How does a small protein hold on to a surface that is part oil and part salt? Our target is a barstar (barnase inhibitor) domain-containing protein from Streptomyces. The site combines a helix, a strand and neighbouring loops, with nonpolar side chains that shed water easily lying close to charged ones that do not. The binding outcomes we will discuss are estimates calculated from predicted structures, and none has been measured.

Here is the target: MSEFWESWVDPGDVISGLPLDPYFVHERRRREVVEEMARAGFDVQEVDLSGITTERELLVMLGRSFSAPDYYGKNWDALRDVLFEQGGRAAFRIALVFSSSDAFLRAQTHGFVRSVTLLQMLARDLSDVDEGCGQLEIFYLADWE

And here is the starting binder: SEEVLEIIEDMFELVIIYIEKHARRKGKGGDDDDDDIRDRFEKFLKKHGGDDDEELLEKFQELVLDILDEREVEPSPEIVFFRAIAEEFVNR

Co-folded model of the target and the binder:
Amino acid sequence: MSEFWESWVDPGDVISGLPLDPYFVHERRRREVVEEMARAGFDVQEVDLSGITTERELLVMLGRSFSAPDYYGKNWDALRDVLFEQGGRAAFRIALVFSSSDAFLRAQTHGFVRSVTLLQMLARDLSDVDEGCGQLEIFYLADWE
Amino acid sequence: SEEVLEIIEDMFELVIIYIEKHARRKGKGGDDDDDDIRDRFEKFLKKHGGDDDEELLEKFQELVLDILDEREVEPSPEIVFFRAIAEEFVNR
């Protein structure tokens, strides 16, 4: 069993009143999420979705957030390779905080749902007990009702 | 519509992942009945896959809430997610 899992940080233990994954959190809690996740040792990556109209545009922004190489193919397989390569060098904890998530949802509903699904699968793959190399926690902020 | 069916299929996979994470957080091992949940989803698609988008999404939400309730899993994130999706599709 990897020692990484003995230091696993559950966001539900750090942020009060946080539901289980996926974390759909009201925008008013943005500062709390960023500050508490940073205090818990996460590298916080804030991404503003207000201008996103497609899944591909999200993949472009994520490549920037994760410092992807110039040859990054802007697809989910490529994003996966970027993060697994990073985790192979040093285990990481990243908190990905999306603001204005409802803008993307409205602009391309299927692309948003697919992105949430694939990000959750990526987080699970990164955390695989036998082959885990990183913790990825994702927060979808908006004026949720 | 085909787009709504694809969305529902993706959302169902999120439900499976969500349930699996919930079981792991509680330290539950081994007793996995995902096949039963997937069978229920197949039956749902056969029965309701031809419904209009609003009705299909409402019935899907009922299915997910029933599954989560049976598994004693809190529905809050799923409710927010499904309401946002339904509102965007109905108002398009």

The binder meets the target mainly through its first and fourth helices. Each variant carries one mutation and is compared with the parent, the best design up to that point.

We begin in the first helix with Met11 to Leu. The methionine only grazes the target's Val113. Predicted affinity is essentially unchanged, so the parent stays. Leucine does settle against Val113, but elsewhere one contact forms and another disappears, perhaps leaving little net difference.

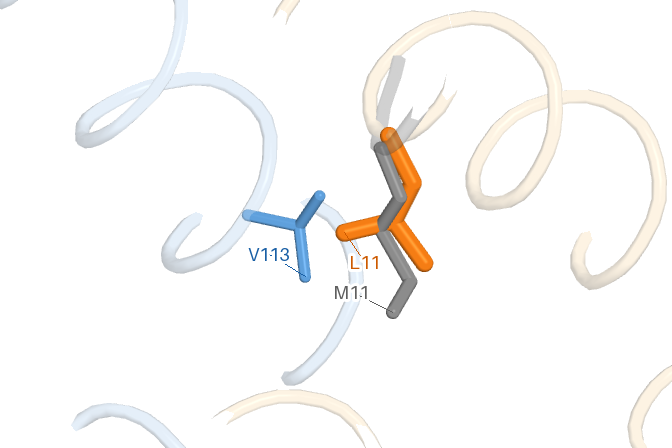
Met11 to Leu beside the target's Val113, with the old side chain in gray, the new one in orange and the target in blue. Only one of the repeated predictions is pictured each time, with dashes for its possible hydrogen bonds; only those that persist from model to model count as bonds in the text.

Further along that helix comes Ile17 to Leu, where isoleucine rests on the target's Gln120 and Met121. This mutation is predicted to boost binding, and the variant becomes the parent. Leucine keeps both partners and also reaches the target's Arg124. Its branch lies one carbon further from the backbone, which probably helps it meet the nonpolar stem of the arginine.

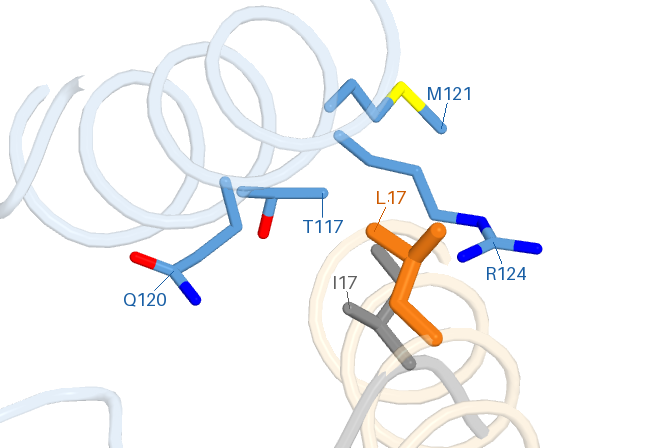
Ile17 to Leu, with the target's Thr117, Gln120, Met121 and Arg124.

Now take Leu14 to Val. This leucine nestles among the target's Pro22, Val116 and Gln120. The modelled interaction gets weaker, and leucine stays. Valine touches Pro22 and Thr117 but loses Val116 and Gln120, so it seems too short to span the patch.

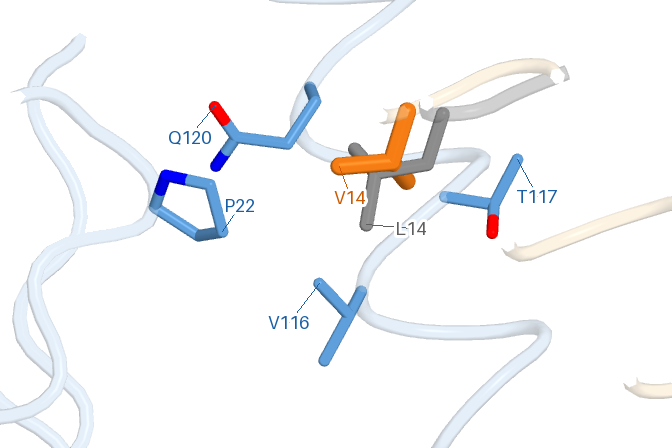
Leu14 to Val, with the target's Pro22, Val116, Thr117 and Gln120.

On the fourth helix we have Val80 to Ile, at a position that just brushes the target's Phe24. Predicted affinity holds about level, and the parent is retained. Isoleucine finds no lasting partner, so its extra carbon apparently adds nothing.

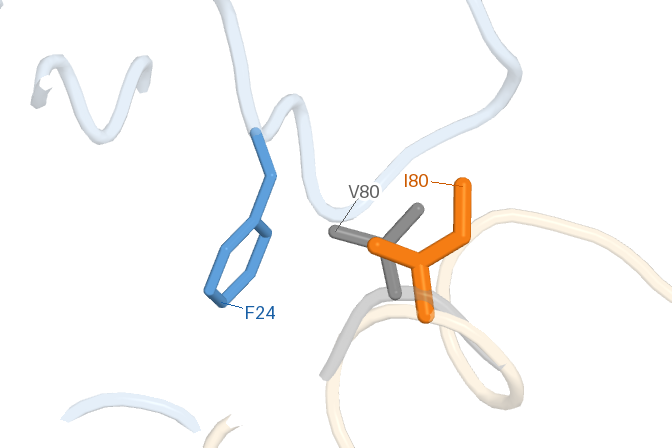
Val80 to Ile near the target's Phe24.

Next is Lys21 to Glu. The lysine lies against the target's Asp21 and forms a salt bridge with it. The change is predicted to diminish binding and is set aside. Glutamate makes no stable contact, as we might expect when a pair of opposite charges becomes a pair of acids.

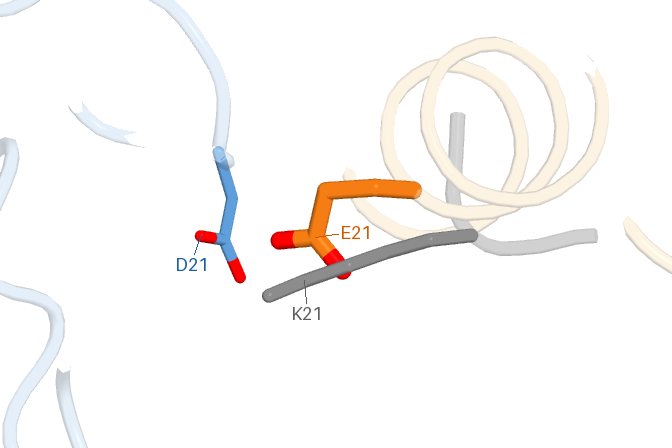
Lys21 to Glu beside the target's Asp21.

Consider Glu88 to Val, in the fourth helix, where glutamate leans on the target's Leu105 and Arg106. The modelled interaction gets much stronger, giving us a new parent. Valine touches only Arg106, so added contacts cannot be the explanation. Notice that the glutamate had no salt bridge with that arginine. It may have paid the cost of partly burying a charge without the reward, a cost that valine avoids.

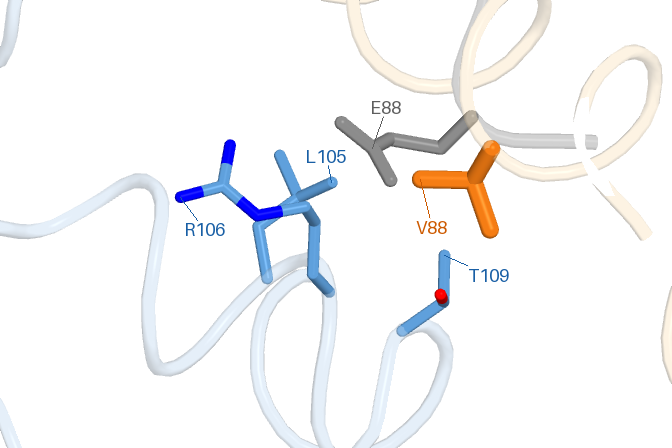
Glu88 to Val, with the target's Leu105, Arg106 and Thr109.

We return to position 80 with Val80 to Gly. In the current parent, valine sits against the target's Phe24 and Trp144. Predicted affinity is lower, so we keep valine. Glycine barely reaches Phe24 and Pro19 on the target, and several other contacts rearrange. It offers the aromatic rings little surface, and its flexibility may also loosen the helix.

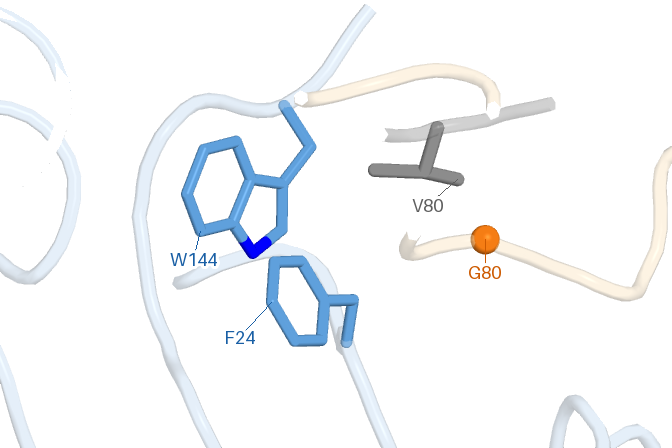
Val80 to Gly, with the target's Phe24 and Trp144.

What about Lys21 to Arg, again replacing the partner of the target's Asp21? This is predicted to diminish binding sharply, and lysine remains. Arginine still touches Asp21 and still forms the salt bridge, so the contacts leave the drop unexplained. A positive charge alone does not appear to be enough.

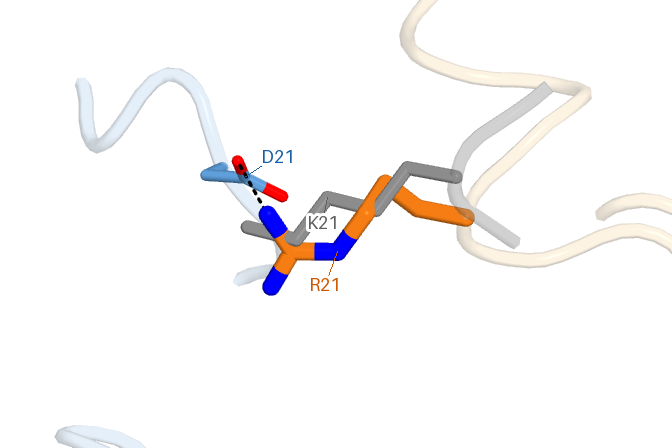
Lys21 to Arg beside the target's Asp21.

Next door is Glu20 to Gln. The binder's glutamate forms a salt bridge with the target's Arg124. Predicted affinity is much lower, and the parent stands. Glutamine has nearly the same shape and hydrogen bonds to Arg124, which points to the missing charge as the likely cause. Unlike the glutamate at position 88, this one has a charge pairing to lose.

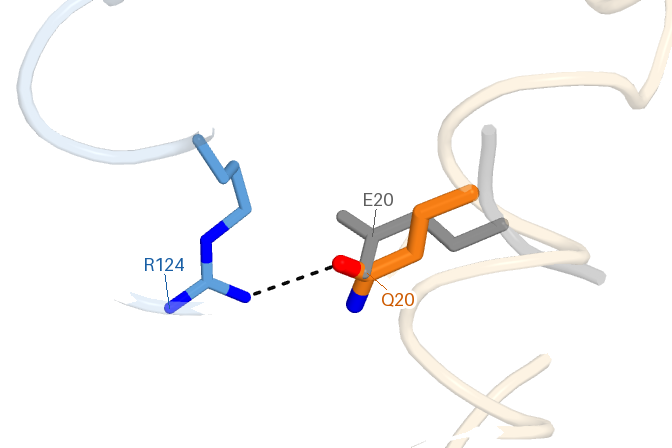
Glu20 to Gln facing the target's Arg124.

Then comes Lys21 to Ala, shortening the side chain that pairs with the target's Asp21. The modelled interaction gets much weaker, and the variant is dropped. Alanine has no persistent contact, and the binder's His22 loses its hydrogen bond to Asp21 as well. Together with the arginine result, this suggests that both the charge and the shape of lysine matter.

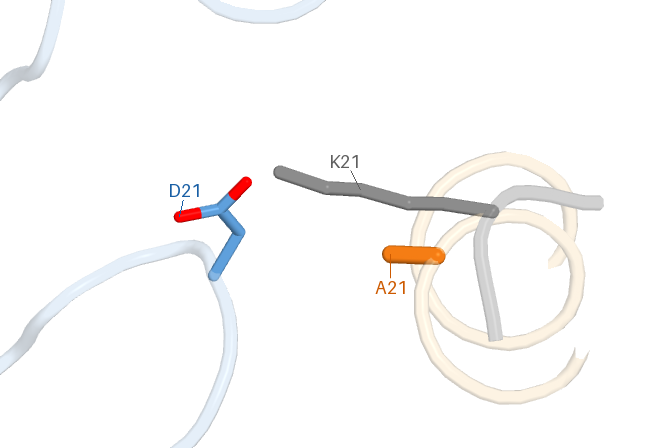
Lys21 to Ala beside the target's Asp21.

Leu17 to Ile restores the original residue, now with Val88 present. In this parent, leucine contacts the target's Met121 and Arg124. The reversal is predicted to diminish binding, so leucine is kept. Isoleucine lies on Gln120 and Met121 and again misses Arg124, supporting the idea that the position of the branch matters.

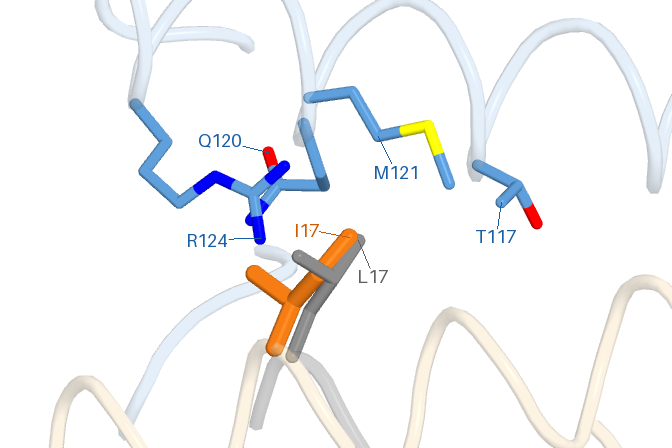
Leu17 to Ile, with the target's Thr117, Gln120, Met121 and Arg124.

Now Val80 to Glu, replacing the valine that rests on the target's Phe24 and Trp144. Predicted affinity is far lower, and the parent is unchanged. Glutamate holds neither ring. Isoleucine also lacked steady contact and was tolerated, albeit in an earlier parent, so the likelier problem is a charge beside aromatic surface and near the target's Glu145.

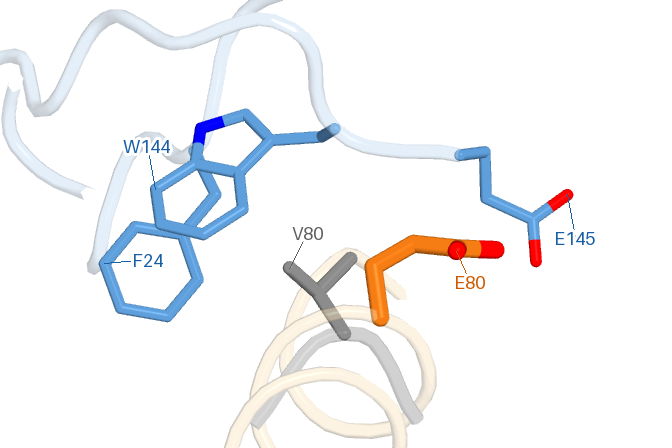
Val80 to Glu, with the target's Phe24, Trp144 and Glu145.

Its neighbour gives us Phe81 to Leu. The ring contacts the target's Phe24, Phe112 and Val116. The modelled interaction gets stronger, and this variant takes over as parent. Leucine retains only Phe24, while the binder's His22 gains a hydrogen bond to the backbone of the target's Asp21. The binder's Glu87 also comes close to the like-charged Glu145 of the target. These contacts do not clearly account for the gain, though a smaller side chain may let the binder seat more comfortably.

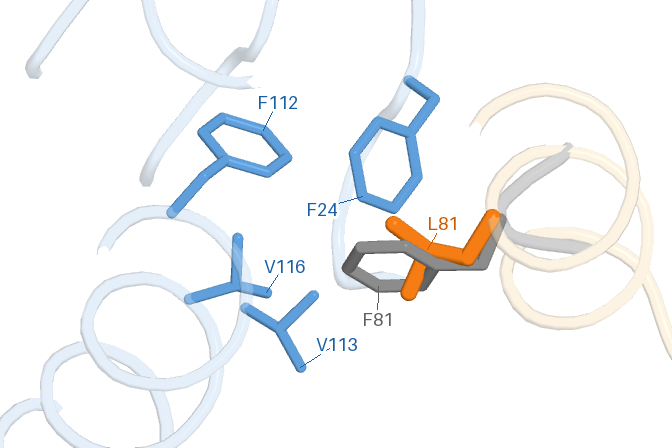
Phe81 to Leu, with the target's Phe24, Phe112, Val113 and Val116.

Back on the first helix we have His22 to Gln. Histidine lies against the target's Leu20 and hydrogen bonds to Asp21, including its backbone. Predicted affinity is lower, so histidine stays. Glutamine only skims those two residues. It can form hydrogen bonds in principle, but the rigid ring probably presents its nitrogens to this loop better.

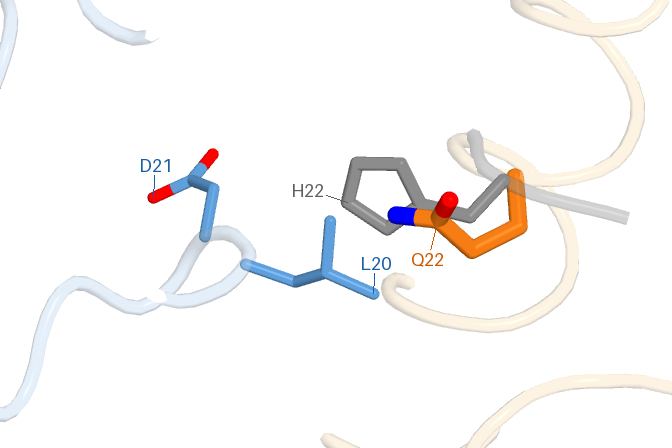
His22 to Gln, with the target's Leu20 and Asp21.

In the binder loop just beyond is Arg24 to Lys. This arginine has no regular contact with the target. The modelled interaction stays much the same, and we keep the parent. Lysine makes no lasting contact either and preserves the charge, so there is presumably little for the target to sense.

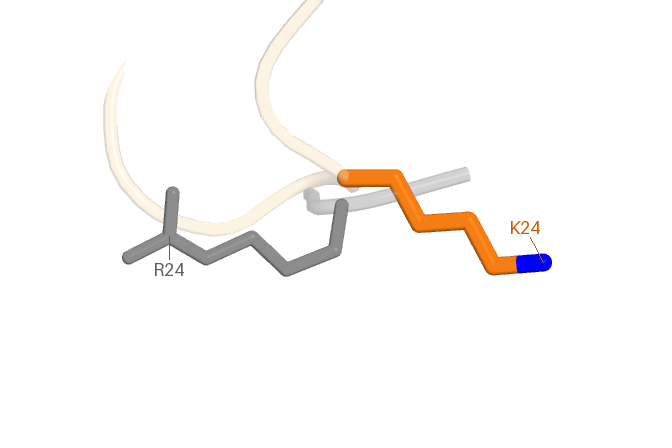
Arg24 to Lys, with no target residue close enough to be drawn.

We turn to Leu81 to Ala, where leucine touches the target's Phe24. This is predicted to diminish binding greatly, and leucine is retained. Alanine still meets Phe24, but the binder's His22 loses its hydrogen bonds to the target's Asp21, and the binder's Leu14 loses the target's Pro22. Position 81 may act as a spacer, with phenylalanine too bulky and alanine too small.

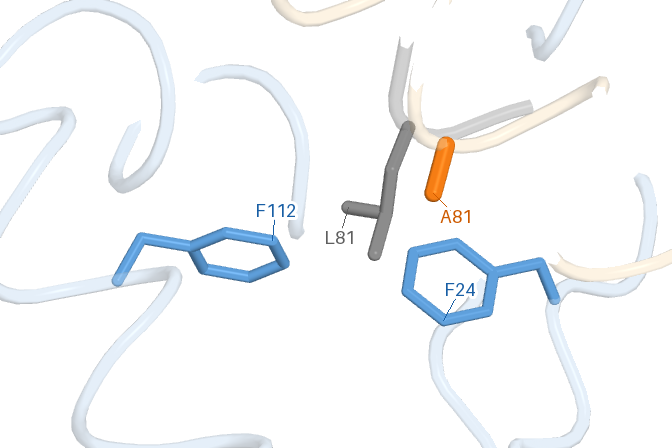
Leu81 to Ala, with the target's Phe24 and Phe112.

Now consider Leu14 to His. Here leucine contacts the target's Pro22, Val116, Thr117 and Gln120. The modelled interaction gets far weaker, so the parent stays. Histidine keeps only Pro22, and the binder's Tyr18 loses the target's Leu20 and Asp21. A flat, polar ring seems poorly suited to a space that a flexible hydrocarbon fills.

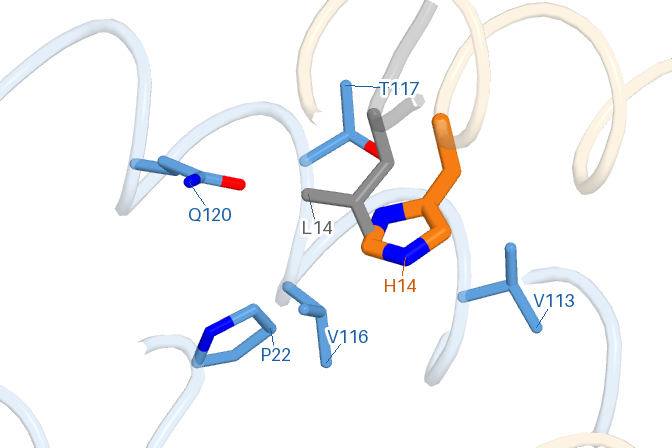
Leu14 to His, with the target's Pro22, Val113, Val116, Thr117 and Gln120.

The best design overall therefore carries Ile17 to Leu, Glu88 to Val and Phe81 to Leu. Its interface is modelled with confidence, and its predicted affinity is far higher than at the start.

Here is its sequence: SEEVLEIIEDMFELVILYIEKHARRKGKGGDDDDDDIRDRFEKFLKKHGGDDDEELLEKFQELVLDILDEREVEPSPEIVLFRAIAEVFVNR

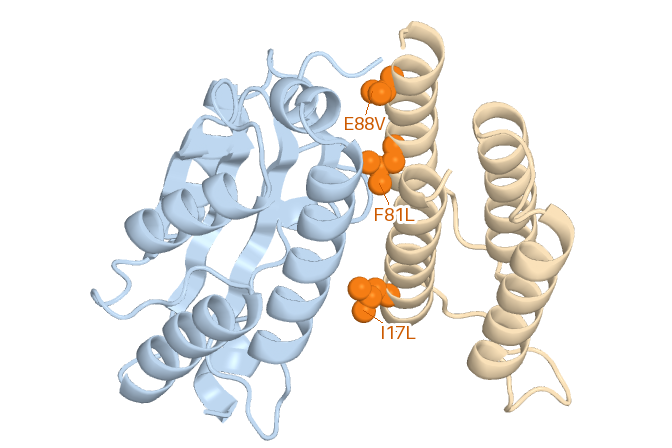
The final complex, with the target in pale blue, the binder in pale orange and the side chains that differ from the start as orange spheres.

So what does this target want? The predictions favor medium-sized aliphatic side chains on both binder helices. That means Leu14 among the target's Pro22, Val116, Thr117 and Gln120, Leu17 reaching Met121 and Arg124, Val80 and Leu81 against Phe24, and Val88 beside Arg106. They also favor particular polar partners: the binder's Glu20 for the target's Arg124, and the binder's Lys21 and His22 for the target's Asp21. Binder positions 11 and 24 tolerate the conservative swaps tried.

The predictions argue against acids at 80 and 88, glycine at 80, valine or histidine at 14, isoleucine at 17, and phenylalanine or alanine at 81. They also discourage replacing the polar trio at 20 to 22, even with close chemical relatives. At this site, they reward side chains that fit the space and charges that have a well-placed partner.